Substitutions in a nanobody modelled against a YbaK-domain protein

Target sequence: MTVHDDIIAVLDREGVDYTLLEHDHVHTSNDAAKVRGTKLEEAAKALVLEAKNDGERFVFMCVVNGHRRVDLKKVKLLIGTKNASLAHPDTVFERTGCKVGTVPPFPALLGLKGYADEAILEQEHVVFSAASHYKSVRMRSEDWLRVSGCTLAAIGKN

Starting nanobody sequence: QVQLVESGGGLVQAGGSLRLSCAASGSSFRIDNMGWYRQAPGKQRDFLAVIKRSGSTNYADSVKGRFTISRDNAKNTAYLQMNSLKVEDTAVYYCAAVVSRPVPLIYWGQGTQVTVSS

The target is a YbaK/aminoacyl-tRNA synthetase-associated domain-containing protein from a Candidatus Woesearchaeota archaeon. The site centres on its helical stretch from Lys73 to Ile79, the following Gly80 to Lys82 loop, and a strand carrying Thr151 to Ala153. The starting nanobody meets the helix with CDR1, CDR3 and framework residues, the loop with CDR2 and framework residues, and the strand with CDR3.

All structures and outcomes here come from computer prediction, not measurement, and real binding may differ. Numbering is sequential along each chain rather than by an antibody scheme. Every substitution is in the nanobody, and each variant is built on and compared with the template, the best design so far.

Should I expect p.Ser56Arg to boost binding?

Prediction: No, expect a decline. Ser56 in CDR2 hydrogen-bonds to the target's Asp54. Arginine could in principle pair with that carboxylate, but the variant has no reliable docked position. Its side chain may be too long for a gap that serine bridges.

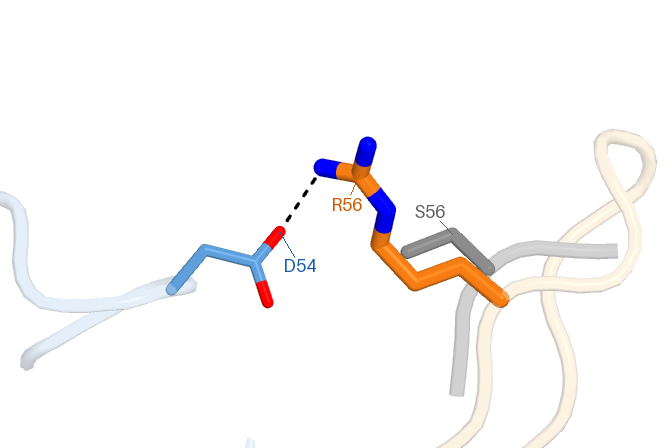
The p.Ser56Arg substitution near target Asp54, with the old side chain gray, the new one orange and target residues blue. Throughout, dashed lines are the polar contacts of just the one model drawn; a bond that most other predictions lack is treated as absent in the text.

Is p.Asn33Phe + p.Ala97Ser predicted to improve on the template?

Prediction: No, it is a step backward. Asn33 in CDR1 hydrogen-bonds to the backbone of target Leu77 and Leu78, while Ala97 in CDR3 only grazes Leu77. The variant's placement is uncertain. Phenylalanine's ring cannot make those bonds, a plausible cause, although the serine may contribute.

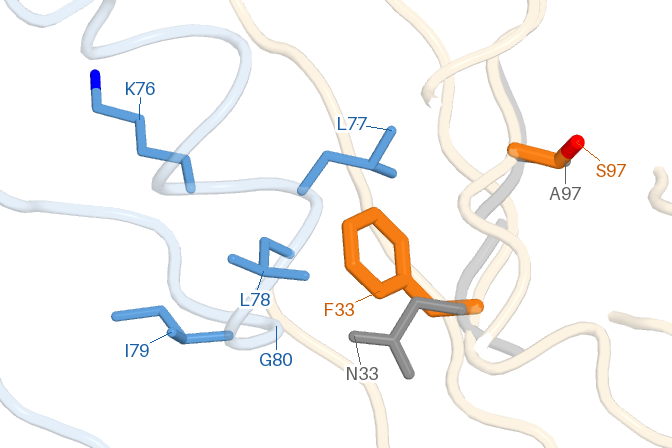
The p.Asn33Phe + p.Ala97Ser variant overlaid on the template's pose, beside target Lys76 to Gly80.

What's the effect of p.Asn33Thr + p.Gly35Ser on binding?

Prediction: Negative. Again no dependable complex emerges. Threonine is polar but shorter than asparagine, and may not reach the target backbone. Serine adds a side chain in CDR1 where Gly35 lies just against target Leu77. Either change could be responsible.

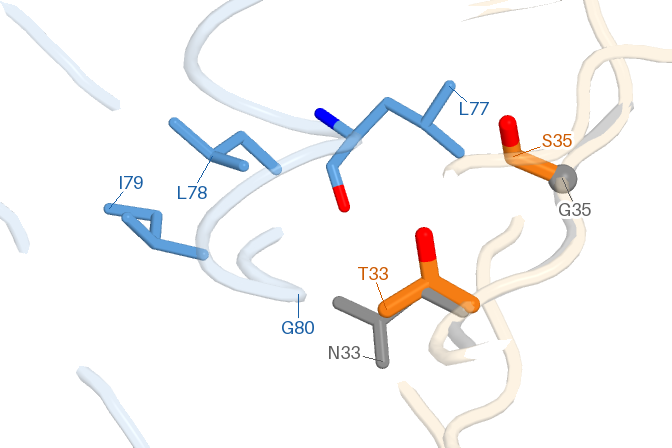
The p.Asn33Thr + p.Gly35Ser variant overlaid on the template's pose, beside target Leu77 to Gly80.

In what direction, if any, would p.Val103Tyr move binding?

Prediction: Downward. Val103 in CDR3 rests on target Leu152, a nonpolar contact on the strand. With tyrosine the nanobody finds no convincing position, suggesting that a long ring with a polar tip suits this spot less well than a compact, branched side chain.

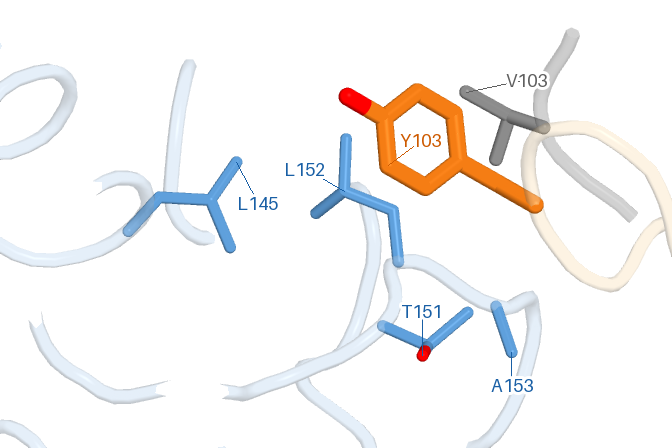
The p.Val103Tyr variant overlaid on the template's pose, with target Leu145, Thr151, Leu152 and Ala153.

Should I expect p.Val98Phe + p.Ile106Tyr to boost binding?

Prediction: No, a decline is likely. These CDR3 residues cover the target helix, Val98 against Leu77 and Leu78, and Ile106 against Lys74 and Leu77. The variant cannot be placed with confidence. Two aromatic rings may crowd the helix, though their separate effects are unknown.

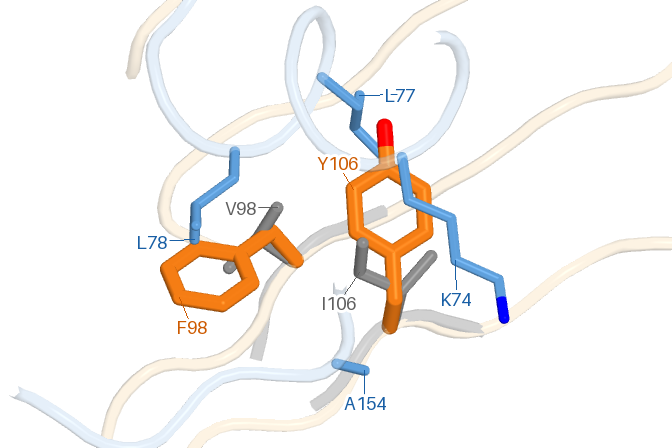
The p.Val98Phe + p.Ile106Tyr variant overlaid on the template's pose, with target Lys74, Leu77, Leu78 and Ala154.

Would p.Ser54Asp + p.Tyr59Arg be an improvement on the template?

Prediction: Yes, an improvement, and this variant becomes the template. The nanobody's position 54 in CDR2 makes no consistent target contact as serine or aspartate, and position 59 only brushes target Lys82 as tyrosine or arginine. The contacts do not explain the gain, and neither substitution can be credited alone.

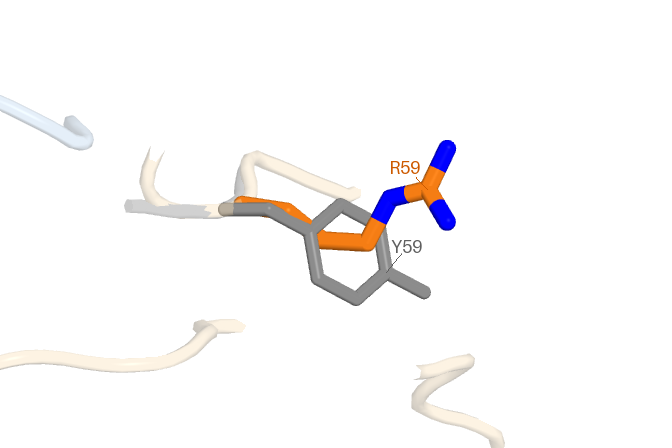
The p.Tyr59Arg substitution, with no target residue near enough to be drawn.

How does p.Val98Leu affect binding?

Prediction: Positively, so Leu98 is carried forward. Valine lies against target Leu77 and Leu78, whereas leucine in this model leans on Leu78. The benefit may come from a closer nonpolar fit by the longer side chain, since it reaches no additional target residue.

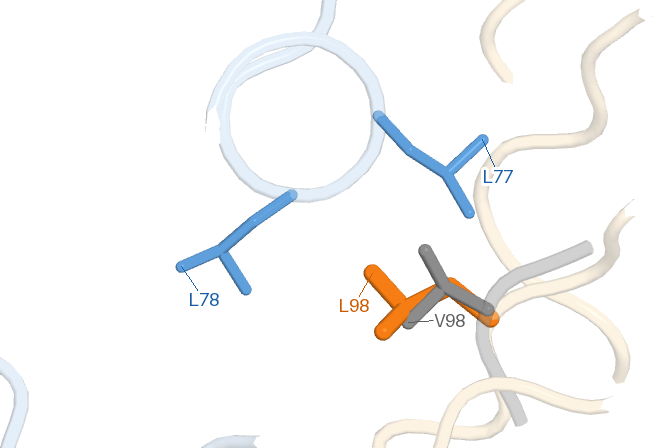
The p.Val98Leu substitution beside target Leu77 and Leu78.

Which way, if at all, would p.Gly35Leu move binding?

Prediction: Sharply downward. Gly35 makes only glancing contact with target Leu77, and leucine leaves the variant without a trustworthy pose. Taken with the earlier serine-containing variant, this suggests that glycine's lack of a side chain leaves room for the target helix.

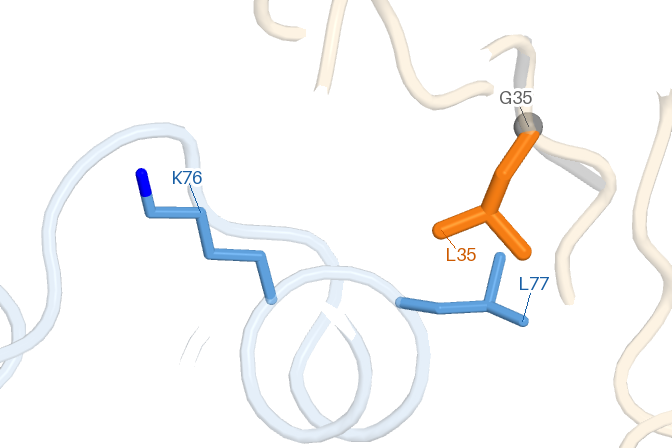
The p.Gly35Leu variant overlaid on the template's pose, with target Lys76 and Leu77.

Should I expect p.Pro104Tyr to boost binding?

Prediction: Yes, a large boost is likely, and the variant becomes the template. Pro104 in CDR3 sits against target Thr151, Leu152 and Ala153. Tyrosine keeps the Thr151 and Ala153 contacts, reaches Leu78 on the helix, and forms backbone-to-backbone hydrogen bonds with Leu152 and Ala154. Proline has no backbone NH to donate, so replacing it probably lets CDR3 pair with the strand while the ring bridges two parts of the site.

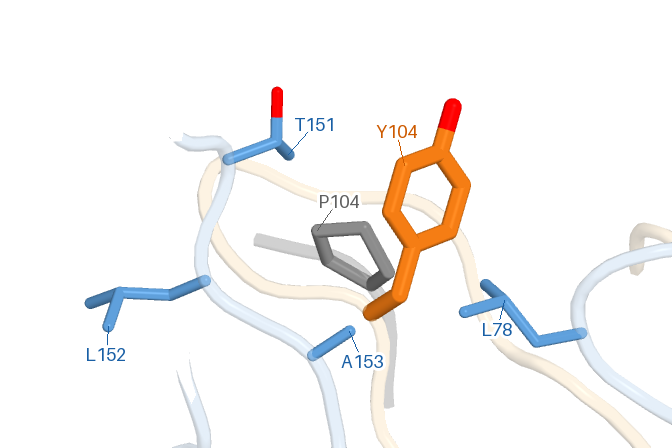
The p.Pro104Tyr substitution with target Leu78, Thr151, Leu152 and Ala153.

Is the p.Ala96Val variant predicted to improve on the template?

Prediction: No, it is a long step backward. In the current template, Ala96 at the base of CDR3 just skims target Leu77, and valine presses against it more fully. More contact need not mean a better fit: the extra methyl groups may push the helix out of its preferred position.

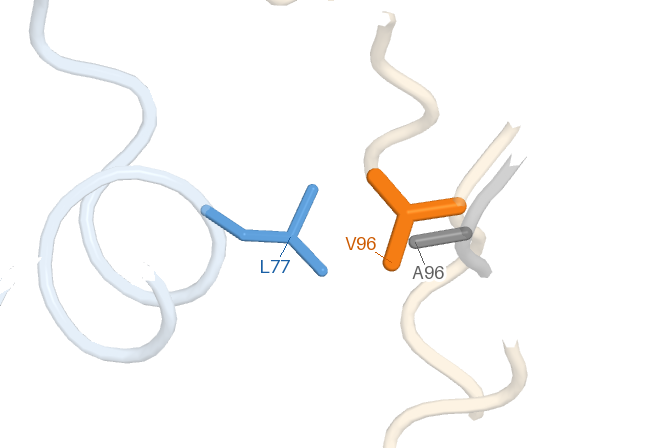
The p.Ala96Val substitution beside target Leu77.

What's the effect of p.Leu98Val on binding?

Prediction: Negative. Leucine now contacts both target Leu77 and Leu78, as does the restored valine, and the nanobody's Tyr37 gains a contact with Leu77. The contacts alone do not account for the decline, but it agrees with the earlier preference for leucine here.

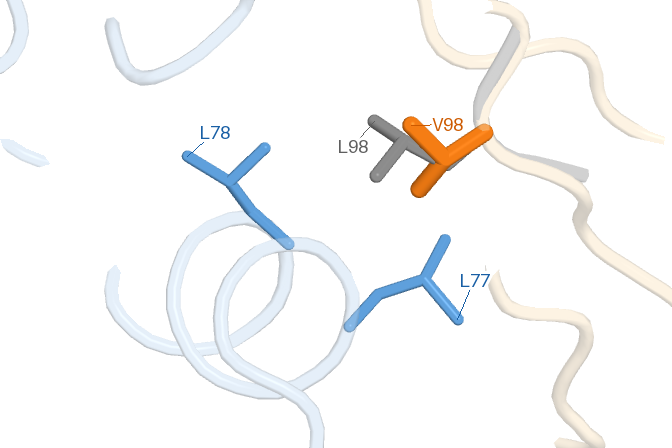
The p.Leu98Val substitution beside target Leu77 and Leu78.

In what direction, if any, would p.Tyr104Arg move binding?

Prediction: Steeply downward. Tyr104 lies on target Leu78, Thr151 and Ala153 and bonds through its backbone to Leu152 and Ala154. Arginine also has a backbone NH, yet gives no credible complex. Removing proline is therefore probably only part of tyrosine's advantage, with the ring suiting this largely nonpolar patch better than a flexible, charged chain.

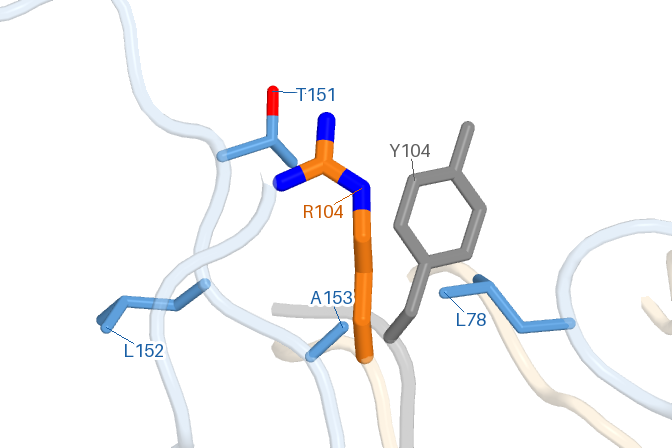
The p.Tyr104Arg variant overlaid on the template's pose, with target Leu78, Thr151, Leu152 and Ala153.

Should I expect p.Leu105Phe to boost binding?

Prediction: No, expect a decline. Leu105 in CDR3 lightly touches target Glu118 and Ala154, and phenylalanine keeps only the faint Glu118 contact. The larger ring gains no new partner, but contacts this marginal offer little explanation for the loss.

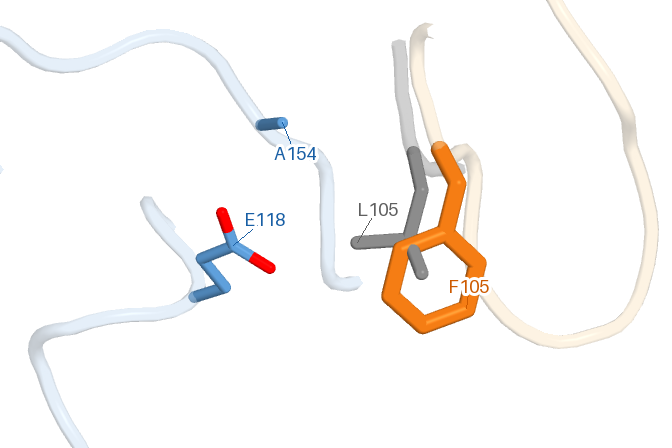
The p.Leu105Phe substitution with target Glu118 and Ala154.

Would p.Asn33Thr + p.Ile106Val be an improvement on the template?

Prediction: No, it is a major step backward, with no well-supported pose. In the template, Asn33 bonds to the backbone of target Leu77 and Leu78 and also rests on Leu77, while Ile106 contacts Lys74, Leu77 and Ala154. Both replacements are shorter, so lost reach at either position could be the cause.

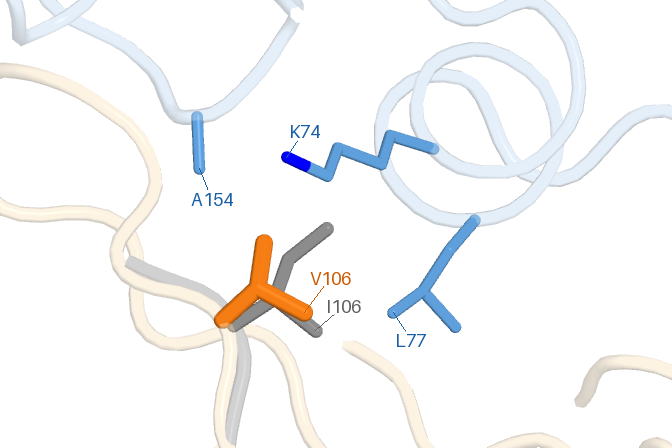
The p.Ile106Val substitution, from the variant overlaid on the template's pose, with target Lys74, Leu77 and Ala154.

How does p.Met34Lys affect binding?

Prediction: Negatively, and by a wide margin. Met34 in CDR1 hardly meets target Leu77, yet the lysine variant has no reliable placement. This position usually points into a nanobody's core, so a buried charge may disturb the support for neighbouring Asn33 and Gly35.

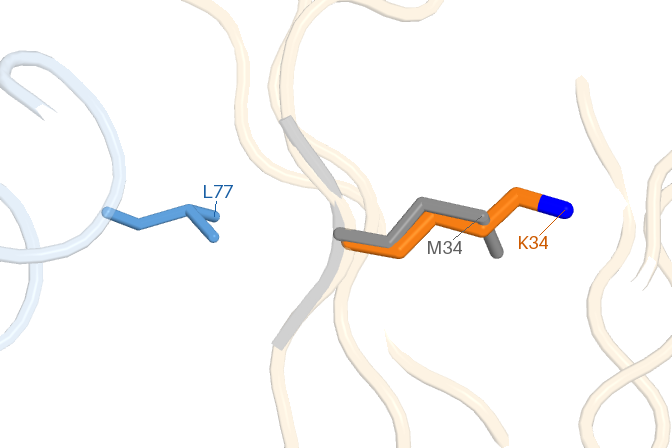
The p.Met34Lys variant overlaid on the template's pose, beside target Leu77.

Which way, if at all, would p.Pro102Gly + p.Val103Ile move binding?

Prediction: Upward, and both substitutions are kept. In CDR3, Pro102 grazes target Leu152, whereas glycine grazes Thr151. Isoleucine maintains valine's contact with Leu152 and adds one carbon. A more flexible loop or a fuller nonpolar fit could help, but the two effects cannot be separated.

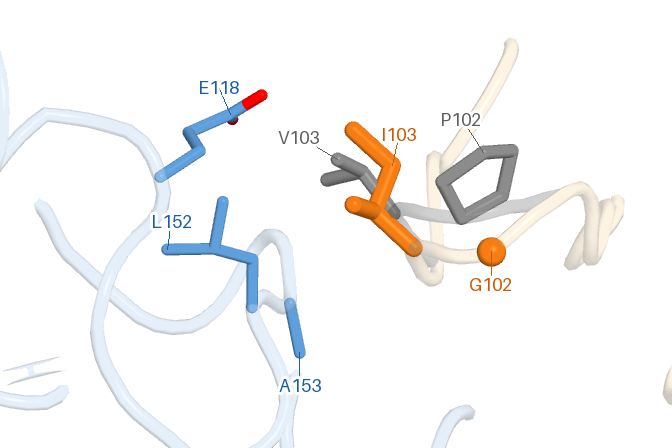
The p.Pro102Gly + p.Val103Ile substitutions with target Glu118, Leu152 and Ala153.

That variant is the best design overall, with a confidently modelled interface and predicted binding far better than at the start. It carries p.Ser54Asp + p.Tyr59Arg + p.Val98Leu + p.Pro102Gly + p.Val103Ile + p.Pro104Tyr.

Final nanobody sequence: QVQLVESGGGLVQAGGSLRLSCAASGSSFRIDNMGWYRQAPGKQRDFLAVIKRDGSTNRADSVKGRFTISRDNAKNTAYLQMNSLKVEDTAVYYCAALVSRGIYLIYWGQGTQVTVSS

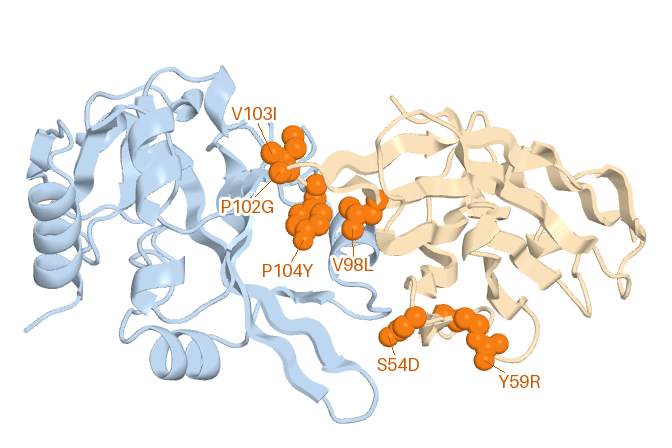
The whole final complex, with the target pale blue, the nanobody pale orange and side chains that differ from the start as orange spheres.

What does this target want from a binder? The predictions favor covering its Leu77 and Leu78 with closely fitted nonpolar side chains while pairing CDR3 with its strand. Tyr104 does both, bonding to the backbone of target Leu152 and Ala154 and, in the final model, contacting Leu78, Tyr115, Thr151 and Ala153. Around it, the favored design has aliphatic residues: Leu98 and Ile106 on the helix, and Ile103 on target Leu152. It also retains Asn33, whose amide bonds to the helix backbone, although that residue is never varied alone.

Other contacts persist without being tested. The nanobody's Tyr37 and Arg45 meet target Lys73, and Phe47 meets Lys76 and Lys82. Val50, Lys52 and Asn58 lie along the target loop, and Asp61 forms a salt bridge with target Lys82, despite the like charge of the nanobody's Lys64 nearby.

The predictions argue against added bulk at nanobody positions 35 and 96, next to target Leu77, and against lysine at 34 or arginine at 56 or 104. Aromatic rings are favored selectively: tyrosine at 104 brings the largest modelled gain, while variants introducing them at 33, 98, 103, 105 or 106 all fare worse, some as paired substitutions.